User: The target is Arabidopsis thaliana homoarginine-6-hydroxylase 2-ODD-C23.2: MVIYHRKVVFTYVRAKRFYHFLNIEMVTDFKSLLPVIDISPLLAKCDDFDMAEDAGVVEVVGKLDRACRDVGFFYVIGHGISDDLINKVKEMTHQFFELPYEEKLKIKITPTAGYRGYQRIGVNFTSGKQDMHEAIDCYREFKQGKHGDIGKVLEGPNQWPGNPQEYKDLMEKYIKLCTDLSRNILRGISLALGGSPYEFEGKMLRDPFWVMRIIGYPGVNQENVIGCGAHTDYGLLTLINQDDDKTALQVKNVDGDWIPAIPIPGSFICNIGDMLTILSNGVYQSTLHKVINNSPKYRVCVAFFYETNFEAEVEPLDIFKEKHPRKETSQVAKRVVYGQHLINKVLTTFANLVENS

The starting minibinder is: SEELIKQAWWLLLEVKYLIFEARMLMEQGDLEEARRLLQEATELINKAQEIVDRALKLNPDSEEAKRLLEEVKKLIDRLEQLLEEIKN

Folding the sequences together gives this model.
């Protein structure tokens, strides 16, 4: 369609972009687009004990509240992580996935590797349908014995690629930055819920477990290839670093419609998870999302999952029960020990992976 | 060393939380409860300072321990200020 009458379409598109530029907030109807939030005012004050009173923080907090009450997905800009680092993470991930299959298998996921490592294309299923991706699964490392018998399954180091040689150091730096960024965003979300900045840093939340999935989606010549089936995320907050030139992530809005998460260069896509839904007493709902591939090009996505403490027993926080009278639908985890839930998922996923190999 | 830094970090977080709560109580006029929270925060910050000092003795070049020491000093000053405000 765009090609048929290029002059007419070009003029019309330019006129719409002009109106969009002038009234960006009025055009960003929450039904059709994901919010874009500049969190730099939040980050400038997030370590200050009086951050809650800062006018810039108050404005960001308002935007976070609206986004989390509506779609539960938003773009984050002004996050302070350099474009060079964000792009290098994707570039080195592309380099690894381009290696011969037998090189990638050197870090294959196994029980003896703590269920950490590489998974080949086509061994993952969501709701009985094959997910067309390959991945590296990484988890926070912890000292032997720290999490008892339940945690023993995940003991041991992550299996980082040796090629590119710098991959491990880059990703460990990136993980630290994502952890700090997630914590600071959650301080804004805590304020948005009417708590102190630190409600998500209480005793069972302040030493967060994290998960990282480093995902490669092969190019496809078919339409509507499932890269990752529809799901919600388990934890508190997810930061998504994806290739900029392909739209494949789809998000289910409050009206039940699937909307595209169009990549914005230099941003993270950020979404809330099931544990945040529980902790907020259901005020913020985790959001169903999927990846549908229509591009002949290979696409990389690096997802960082900020979680609770491994041993956390997750239930609504008292302050949010008080400020936000109960909504009926917080049954995802009535009283879930996070680590047990994670381990059950890991073992089930691996059993299915072996069965389909 | 890194365990000491983590312990100090968590104590500082508790102190910040107590300061936030105490300020809310002061605005509401509940000065007795606010004082109690600030006294608890003072005990915790003194403990954090001891832990940070130990971490620095084990590794004087630790950037994290140096940053924590600066944060300890700022919080001590703030606690003294708030406790003085309650006396008025």
């Amino acid at each position: 369609m765009v090609i048929y009458h290029r002059k007419v379409v070009f003029t019309y598109v330019r006129a719409k972009r002009f109106y969009h530029f002038l009234n960006i907030e009025m055009v960003t109807d929450f039904k059709s687009l994901l919010p874009v939030i500049d969190i730099s005012p939040l980050l400038a004050k997030c370590d200050d004990f009086d951050m809650a009173e800062d006018a810039g923080v108050v404005e960001v907090v308002g935007k976070l509240d609206r986004a989390c009450r509506d779609v539960g997905f938003f773009y984050v800009i002004g996050h302070g992580i350099s474009d060079d680092l964000i792009n290098k993470v994707k570039e080195m991930t592309h380099q690894f996935f381009e290696l011969p299959y037998e090189e990638k298998l050197k870090i294959k996921i196994t029980p003896t590797a703590g269920y950490r490592g590489y998974q080949r294309i086509g061994v993952n299923f969501t709701s009985g349908k094959q997910d067309m991706h390959e991945a590296i699964d990484c988890y926070r490392e912890f000292k032997q014995g720290k999490h008892g018998d339940i945690g023993k399954v995940l003991e041991g180091p992550n299996q980082w690629p040796g090629n590119p040689q710098e991959y491990k150091d880059l990703m460990e730096k990136y993980i630290k930055l994502c952890t700090d960024l997630s914590r600071n965003i959650l301080r804004g979300i805590s304020l948005a819920l009417g708590g102190s900045p630190y409600e998500f840093e209480g005793k069972m939340l302040r030493d967060p477990f994290w998960v990282m999935r480093i995902i490669g989606y092969p190019g496809v010549n078919q339409e509507n290839v499932i890269g990752c089936g529809a799901h919600t995320d388990y934890g508190l907050l997810t930061l998504i670093n994806q290739d900029d030139d392909k739209t494949a992530l789809q998000v289910k809005n409050v009206d039940g419609d699937w909307i595209p998460a169009i990549p914005i260069p230099g941003s993270f896509i950020c979404n809330i998870g099931d544990m945040l839904t529980i902790l907020s007493n259901g005020v913020y709902q985790s959001t169903l999302h999927k990846v549908i591939n229509n591009s002949p090009k290979y696409r990389v996505c690096v997802a960082f999952f900020y979680e609770t403490n491994f041993e956390a027993e997750v239930e609504p926080l008292d302050i949010f029960k008080e400020k936000h009278p109960r909504k009926e639908t917080s049954q995802v985890a009535k009283r879930v020990v996070y680590g047990q839930h994670l381990i059950n998922k890991v073992l089930t996923t691996f059993a299915n992976l072996v069965e389909n190999s | 060393s890194e365990e000491l830094i983590k312990q100090a970090w968590w104590l500082l977080l508790e102190v910040k939380y107590l300061i936030f709560e105490a300020r809310m109580l002061m605005e509401q006029g509940d000065l007795e409860e606010a004082r109690r929270l600030l006294q608890e925060a003072t005990e915790l910050i003194n403990k954090a300072q001891e832990i940070v000092d130990r971490a620095l003795k084990l590794n004087p070049d630790s950037e994290e321990a140096k940053r924590l020491l600066e944060e300890v000093k700022k919080l001590i000053d703030r606690l003294e200020q708030l406790l003085e405000e309650i006396k008025n």

All structures and binding outcomes here are computed, not measured.

In the first trial, should W9E+R67E bind worse than the starting design?

Reply: No, it is predicted to bind slightly better and becomes the parent. Binder Trp9, on helix 1, only grazes target Arg183 and Arg187. Glu9 makes no lasting contact, nor does either residue at position 67 on helix 3, so contacts don't explain the gain.

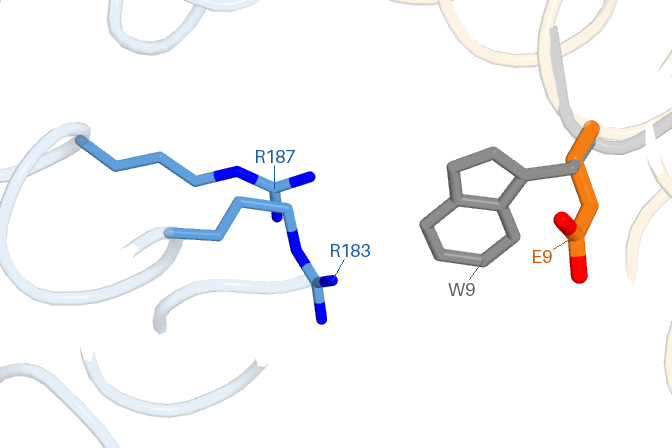
W9E near target Arg183 and Arg187, with the old side chain gray, the new one orange and target residues blue. The close-ups each come from a single predicted structure, whose polar contacts are dashed; the text goes by what most predictions agree on, which may be fewer bonds.

User: Rank L13N against the parent: which binds more strongly?

Reply: The parent, by a wide predicted margin. Binder Leu13, on helix 1, rests against target Tyr198 and Glu201, whereas the Asn13 variant has no reliable placement. A polar amide probably suits this patch poorly.

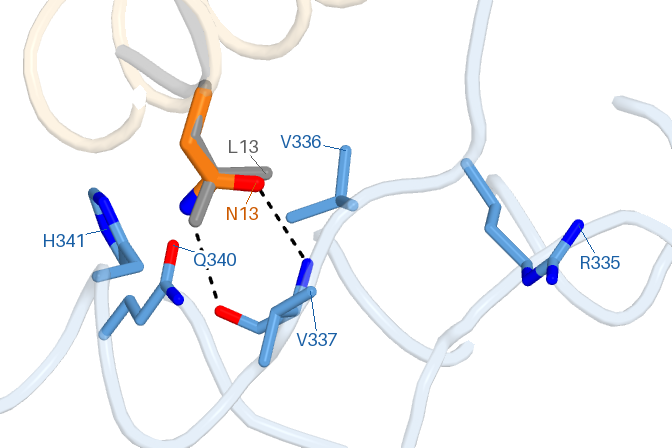
L13N, with the old binder overlaid on the new pose, near target Arg335, Val337 and His341.

User: Is binding preserved, improved or reduced following L13Y+E67R?

Reply: Reduced, in the prediction, so the parent stays. The variant's position on the target is uncertain. Tyrosine may be too bulky for the spot beside target Tyr198, though this trial doesn't separate the mutations.

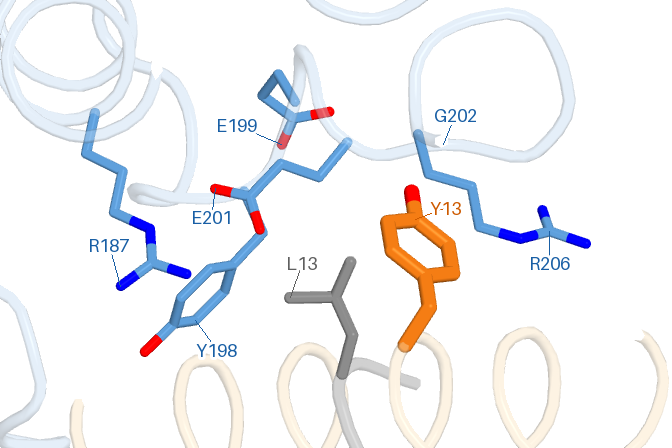
L13Y among target Arg187, Tyr198, Glu201 and Arg206.

User: Compare E21Q+E67R with the parent: which binds more tightly?

Reply: The variant is predicted to, slightly, and both mutations carry forward. Binder Glu21, on helix 1, sits near target Glu199, and neutral glutamine may relieve that repulsion. Neither new residue makes a stable contact, but binder Leu13 now also reaches target Arg206.

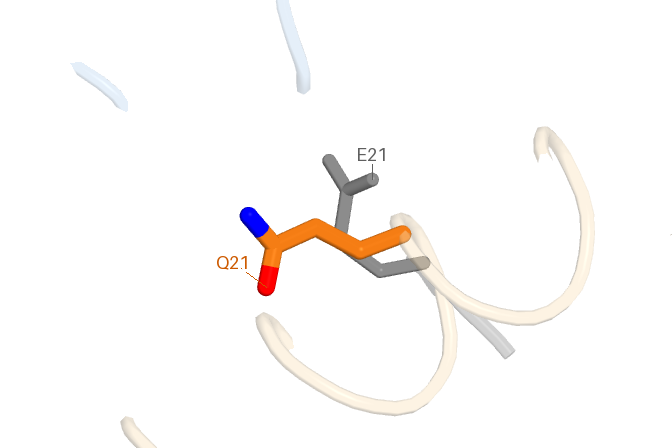
E21Q, with no target residue close enough to draw.

User: Estimate whether I19L+Q21E improves, impairs or maintains binding.

Reply: It likely maintains predicted binding, and the parent stays. On helix 1, binder Leu19 meets target Phe49, which Ile19 does not, while Glu21 again puts negative charge near target Glu199. The effects may cancel.

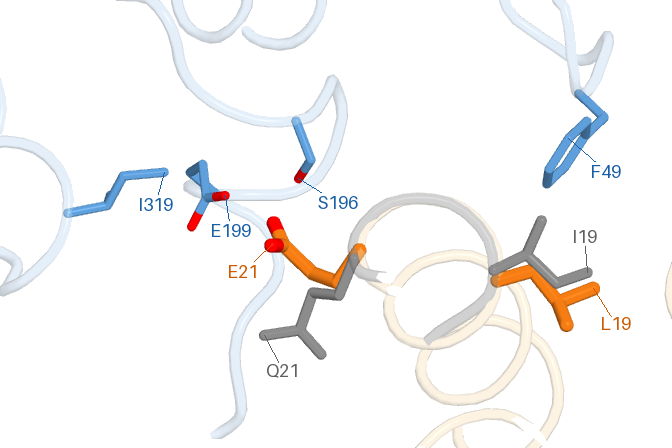
I19L+Q21E with target Phe49, Ser196, Glu199 and Ile319.

User: Is K16W likely to strengthen binding?

Reply: No, it is predicted to weaken it greatly and is dropped. Binder Lys16, on helix 1, lies against target Tyr198; with tryptophan, no convincing bound arrangement emerges. A broad, rigid ring may not fit where a flexible chain does.

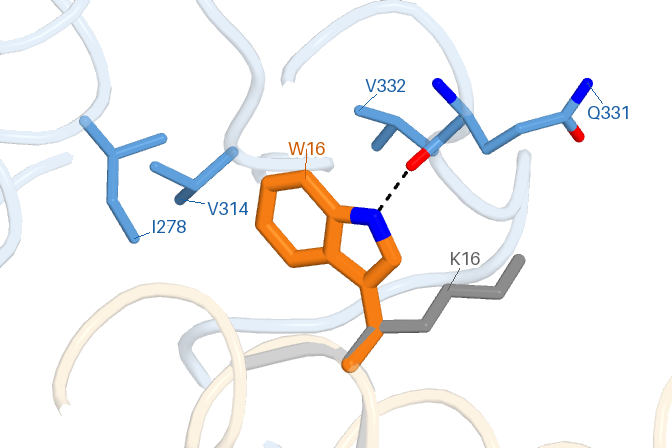
K16W, with the old binder overlaid on the new pose, near target Ile278, Val314, Gln331 and Val332.

User: Should F20Y+Q21E bind worse than the parent?

Reply: No, it is expected to bind better and becomes the parent. Binder Tyr20, on helix 1, covers target loop residues Ser196 and Pro197 just as Phe20 does. Since Glu21 restores a likely repulsion with target Glu199, tyrosine's added hydroxyl is the more plausible cause, though it isn't tested alone.

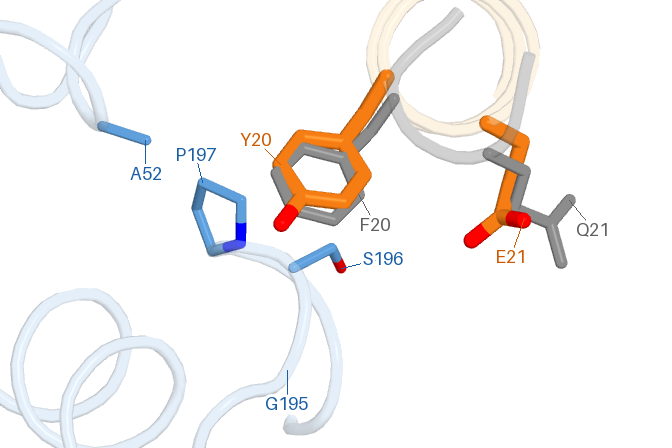
F20Y+Q21E with target Ala52, Gly195, Ser196 and Pro197.

User: Which ranks as the stronger binder, Y20F+K74R or the parent?

Reply: The parent is computed to be stronger and stays. Binder Phe20 still lies on target Ser196 and Pro197, while Arg74, on helix 3, loses lysine's faint touch on target Phe49. These small differences don't clearly explain the decline.

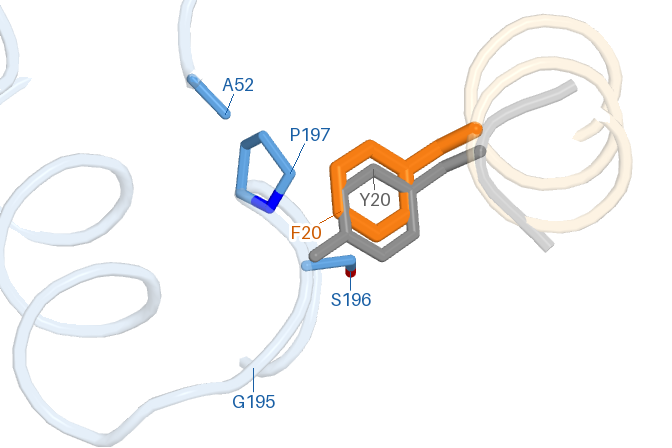
Y20F beside target Ala52, Gly195, Ser196 and Pro197.

User: Does K16R+Y20F preserve, improve or reduce binding?

Reply: Predicted binding is preserved, and the parent is kept. Binder Arg16 retains lysine's contact with target Tyr198, adds Phe49 and hydrogen-bonds to the Asp47 backbone. Binder Lys74 also settles against target Phe49, while binder Leu13 leaves target Arg206. Phe20 keeps the ring's contacts, and the gains may offset its missing hydroxyl.

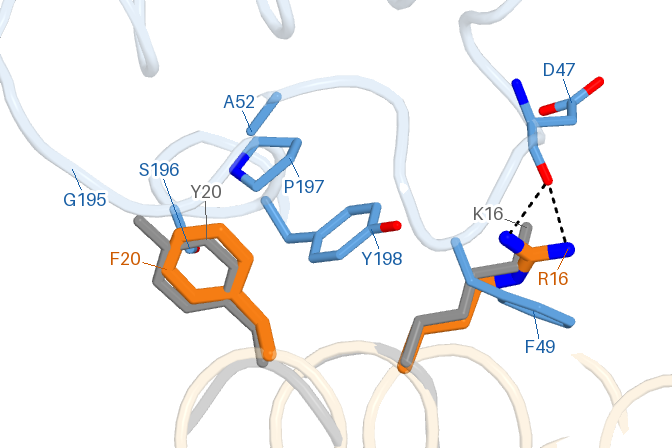
K16R+Y20F with target Asp47, Phe49, Ser196, Pro197 and Tyr198.

User: Compare Y20F+Q81R with the parent: which holds the target more tightly?

Reply: The parent does, as modelled, so it stays. Binder position 81, on helix 3, has no persistent contact either way, and Phe20 remains on target Ser196 and Pro197. Contacts don't explain it, but another decline involving Y20F suggests the hydroxyl matters.

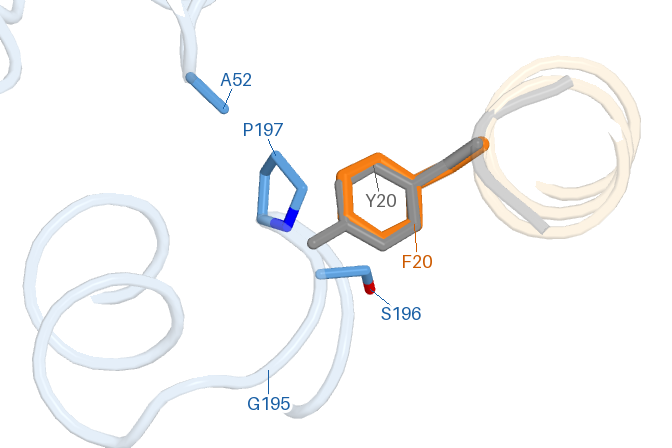
Y20F near target Ala52 and the Gly195 to Pro197 stretch.

User: Would you estimate that W10Q improves, impairs or maintains binding?

Reply: It is predicted to impair binding severely and is discarded. Binder Trp10, on helix 1, lies across target Arg206 and Asp207, and with glutamine the binder cannot be placed reliably. The indole probably offers that loop a broad surface that an amide cannot.

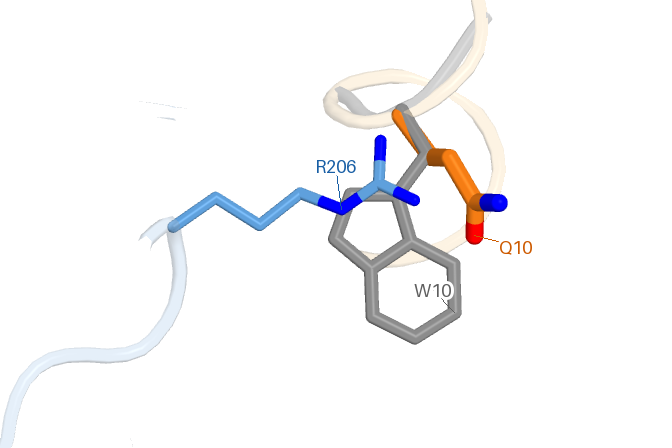
W10Q, with the old binder overlaid on the new pose, near target Arg206.

User: Is L13V likely to strengthen binding?

Reply: Yes, the predicted gain is large, making this the parent. Binder Val13 keeps leucine's contacts with target Tyr198 and Glu201 but gives up Arg206, whose backbone now hydrogen-bonds to binder Trp10. A shorter, still nonpolar side chain may let the helix seat better, which also fits the setbacks with polar asparagine and bulky tyrosine.

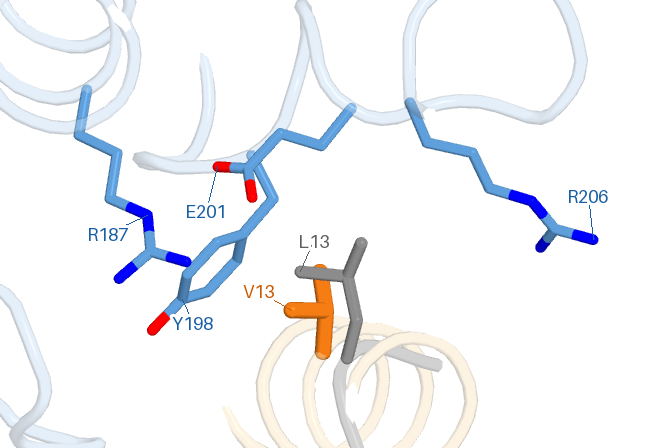
L13V among target Arg187, Tyr198, Glu201 and Arg206.

User: Should we expect V13L+I19M+Y20F to bind worse than the parent?

Reply: Yes, it is predicted to be far worse, so the parent stays. Binder Leu13 touches target Arg206 again, and Phe20 keeps the ring's contacts. Binder Met19, Arg23 and Leu82 gain contact with target Phe49, and binder Arg78 forms a salt bridge with target Asp50. However, binder Lys16 loses a hydrogen bond to the target's Asp47 backbone, and binder Leu75 leaves Phe49. The additions apparently cannot make up for reverting positions 13 and 20, though no mutation is isolated.

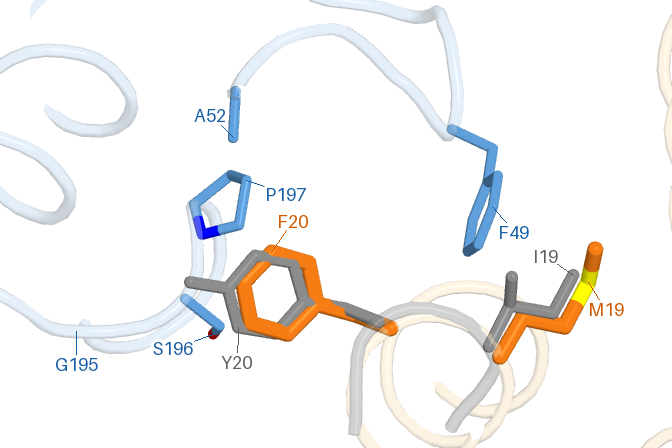
I19M+Y20F with target Phe49, Ala52, Ser196 and Pro197.

User: Rank K6E+V13L+Y20F against the parent: which is stronger?

Reply: The parent is far stronger in the prediction and is retained. The variant has no dependable binding geometry. Binder Lys6, on helix 1, forms a salt bridge with target Asp207, despite lying near Arg140, and glutamate would forfeit that pairing. But the same two reversions accompany the previous large drop, so K6E's share is unclear.

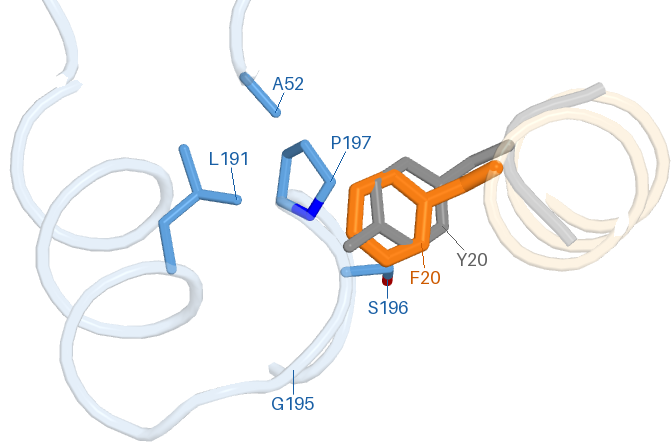
Y20F with target Ala52, Leu191, Gly195, Ser196 and Pro197.

User: Following E21Y, is binding preserved, improved or reduced?

Reply: Predicted binding is slightly improved, and the mutation is kept. Where binder Glu21 faces the like charge of target Glu199, Tyr21 hydrogen-bonds to it, and also rests on target Ser196 and bonds to its backbone. Binder Tyr20 gains target Gly195, while binder Tyr17 loses Ser196, a trade that may limit the benefit.

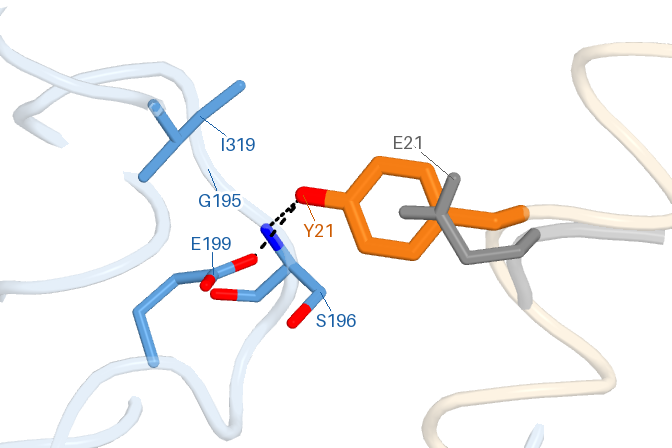
E21Y with target Gly195, Ser196, Glu199 and Ile319.

User: Which design is best overall?

Reply: The one carrying W9E+L13V+F20Y+E21Y, which has a confidently modelled interface and is predicted to bind far better than the start: SEELIKQAEWLLVEVKYLIYYARMLMEQGDLEEARRLLQEATELINKAQEIVDRALKLNPDSEEAKRLLEEVKKLIDRLEQLLEEIKN

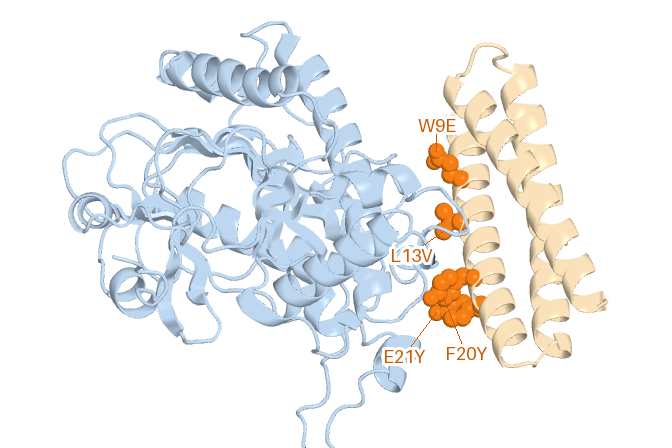
The final complex, with the target pale blue, the binder pale orange and side chains that differ from the start as orange spheres.

User: What does this target want from a binder?

Reply: The predictions favor a helix laid along the target's loop residues from Gly195 to Asp207. Binder position 10 wants a broad aromatic, tryptophan, against target Arg206 and Asp207. Position 13 wants a compact nonpolar residue, valine being the best tried, against target Tyr198 and Glu201. Position 16 suits a long, flexible cation, lysine or perhaps arginine, reaching target Asp47, Phe49 and Tyr198.

Tyrosine is favored at binder position 20, where it covers target Ser196 and Pro197 and, in the final model, hydrogen-bonds to the Gly195 backbone. At 21, a neutral hydrogen-bond donor is slightly favored beside target Glu199. Around this core, binder Lys6 and Arg23 pair with target Asp207 and Glu53 respectively, binder Tyr17 meets target Tyr198, and binder Leu75 and Arg78 lean on target Phe49.

The predictions disfavor glutamine at 10, polar or bulky residues at 13, tryptophan at 16 and, probably, losing the hydroxyl at 20. Extra contacts with target Phe49 bring no net predicted gain in the combinations tried, so the fit along the loop comes first.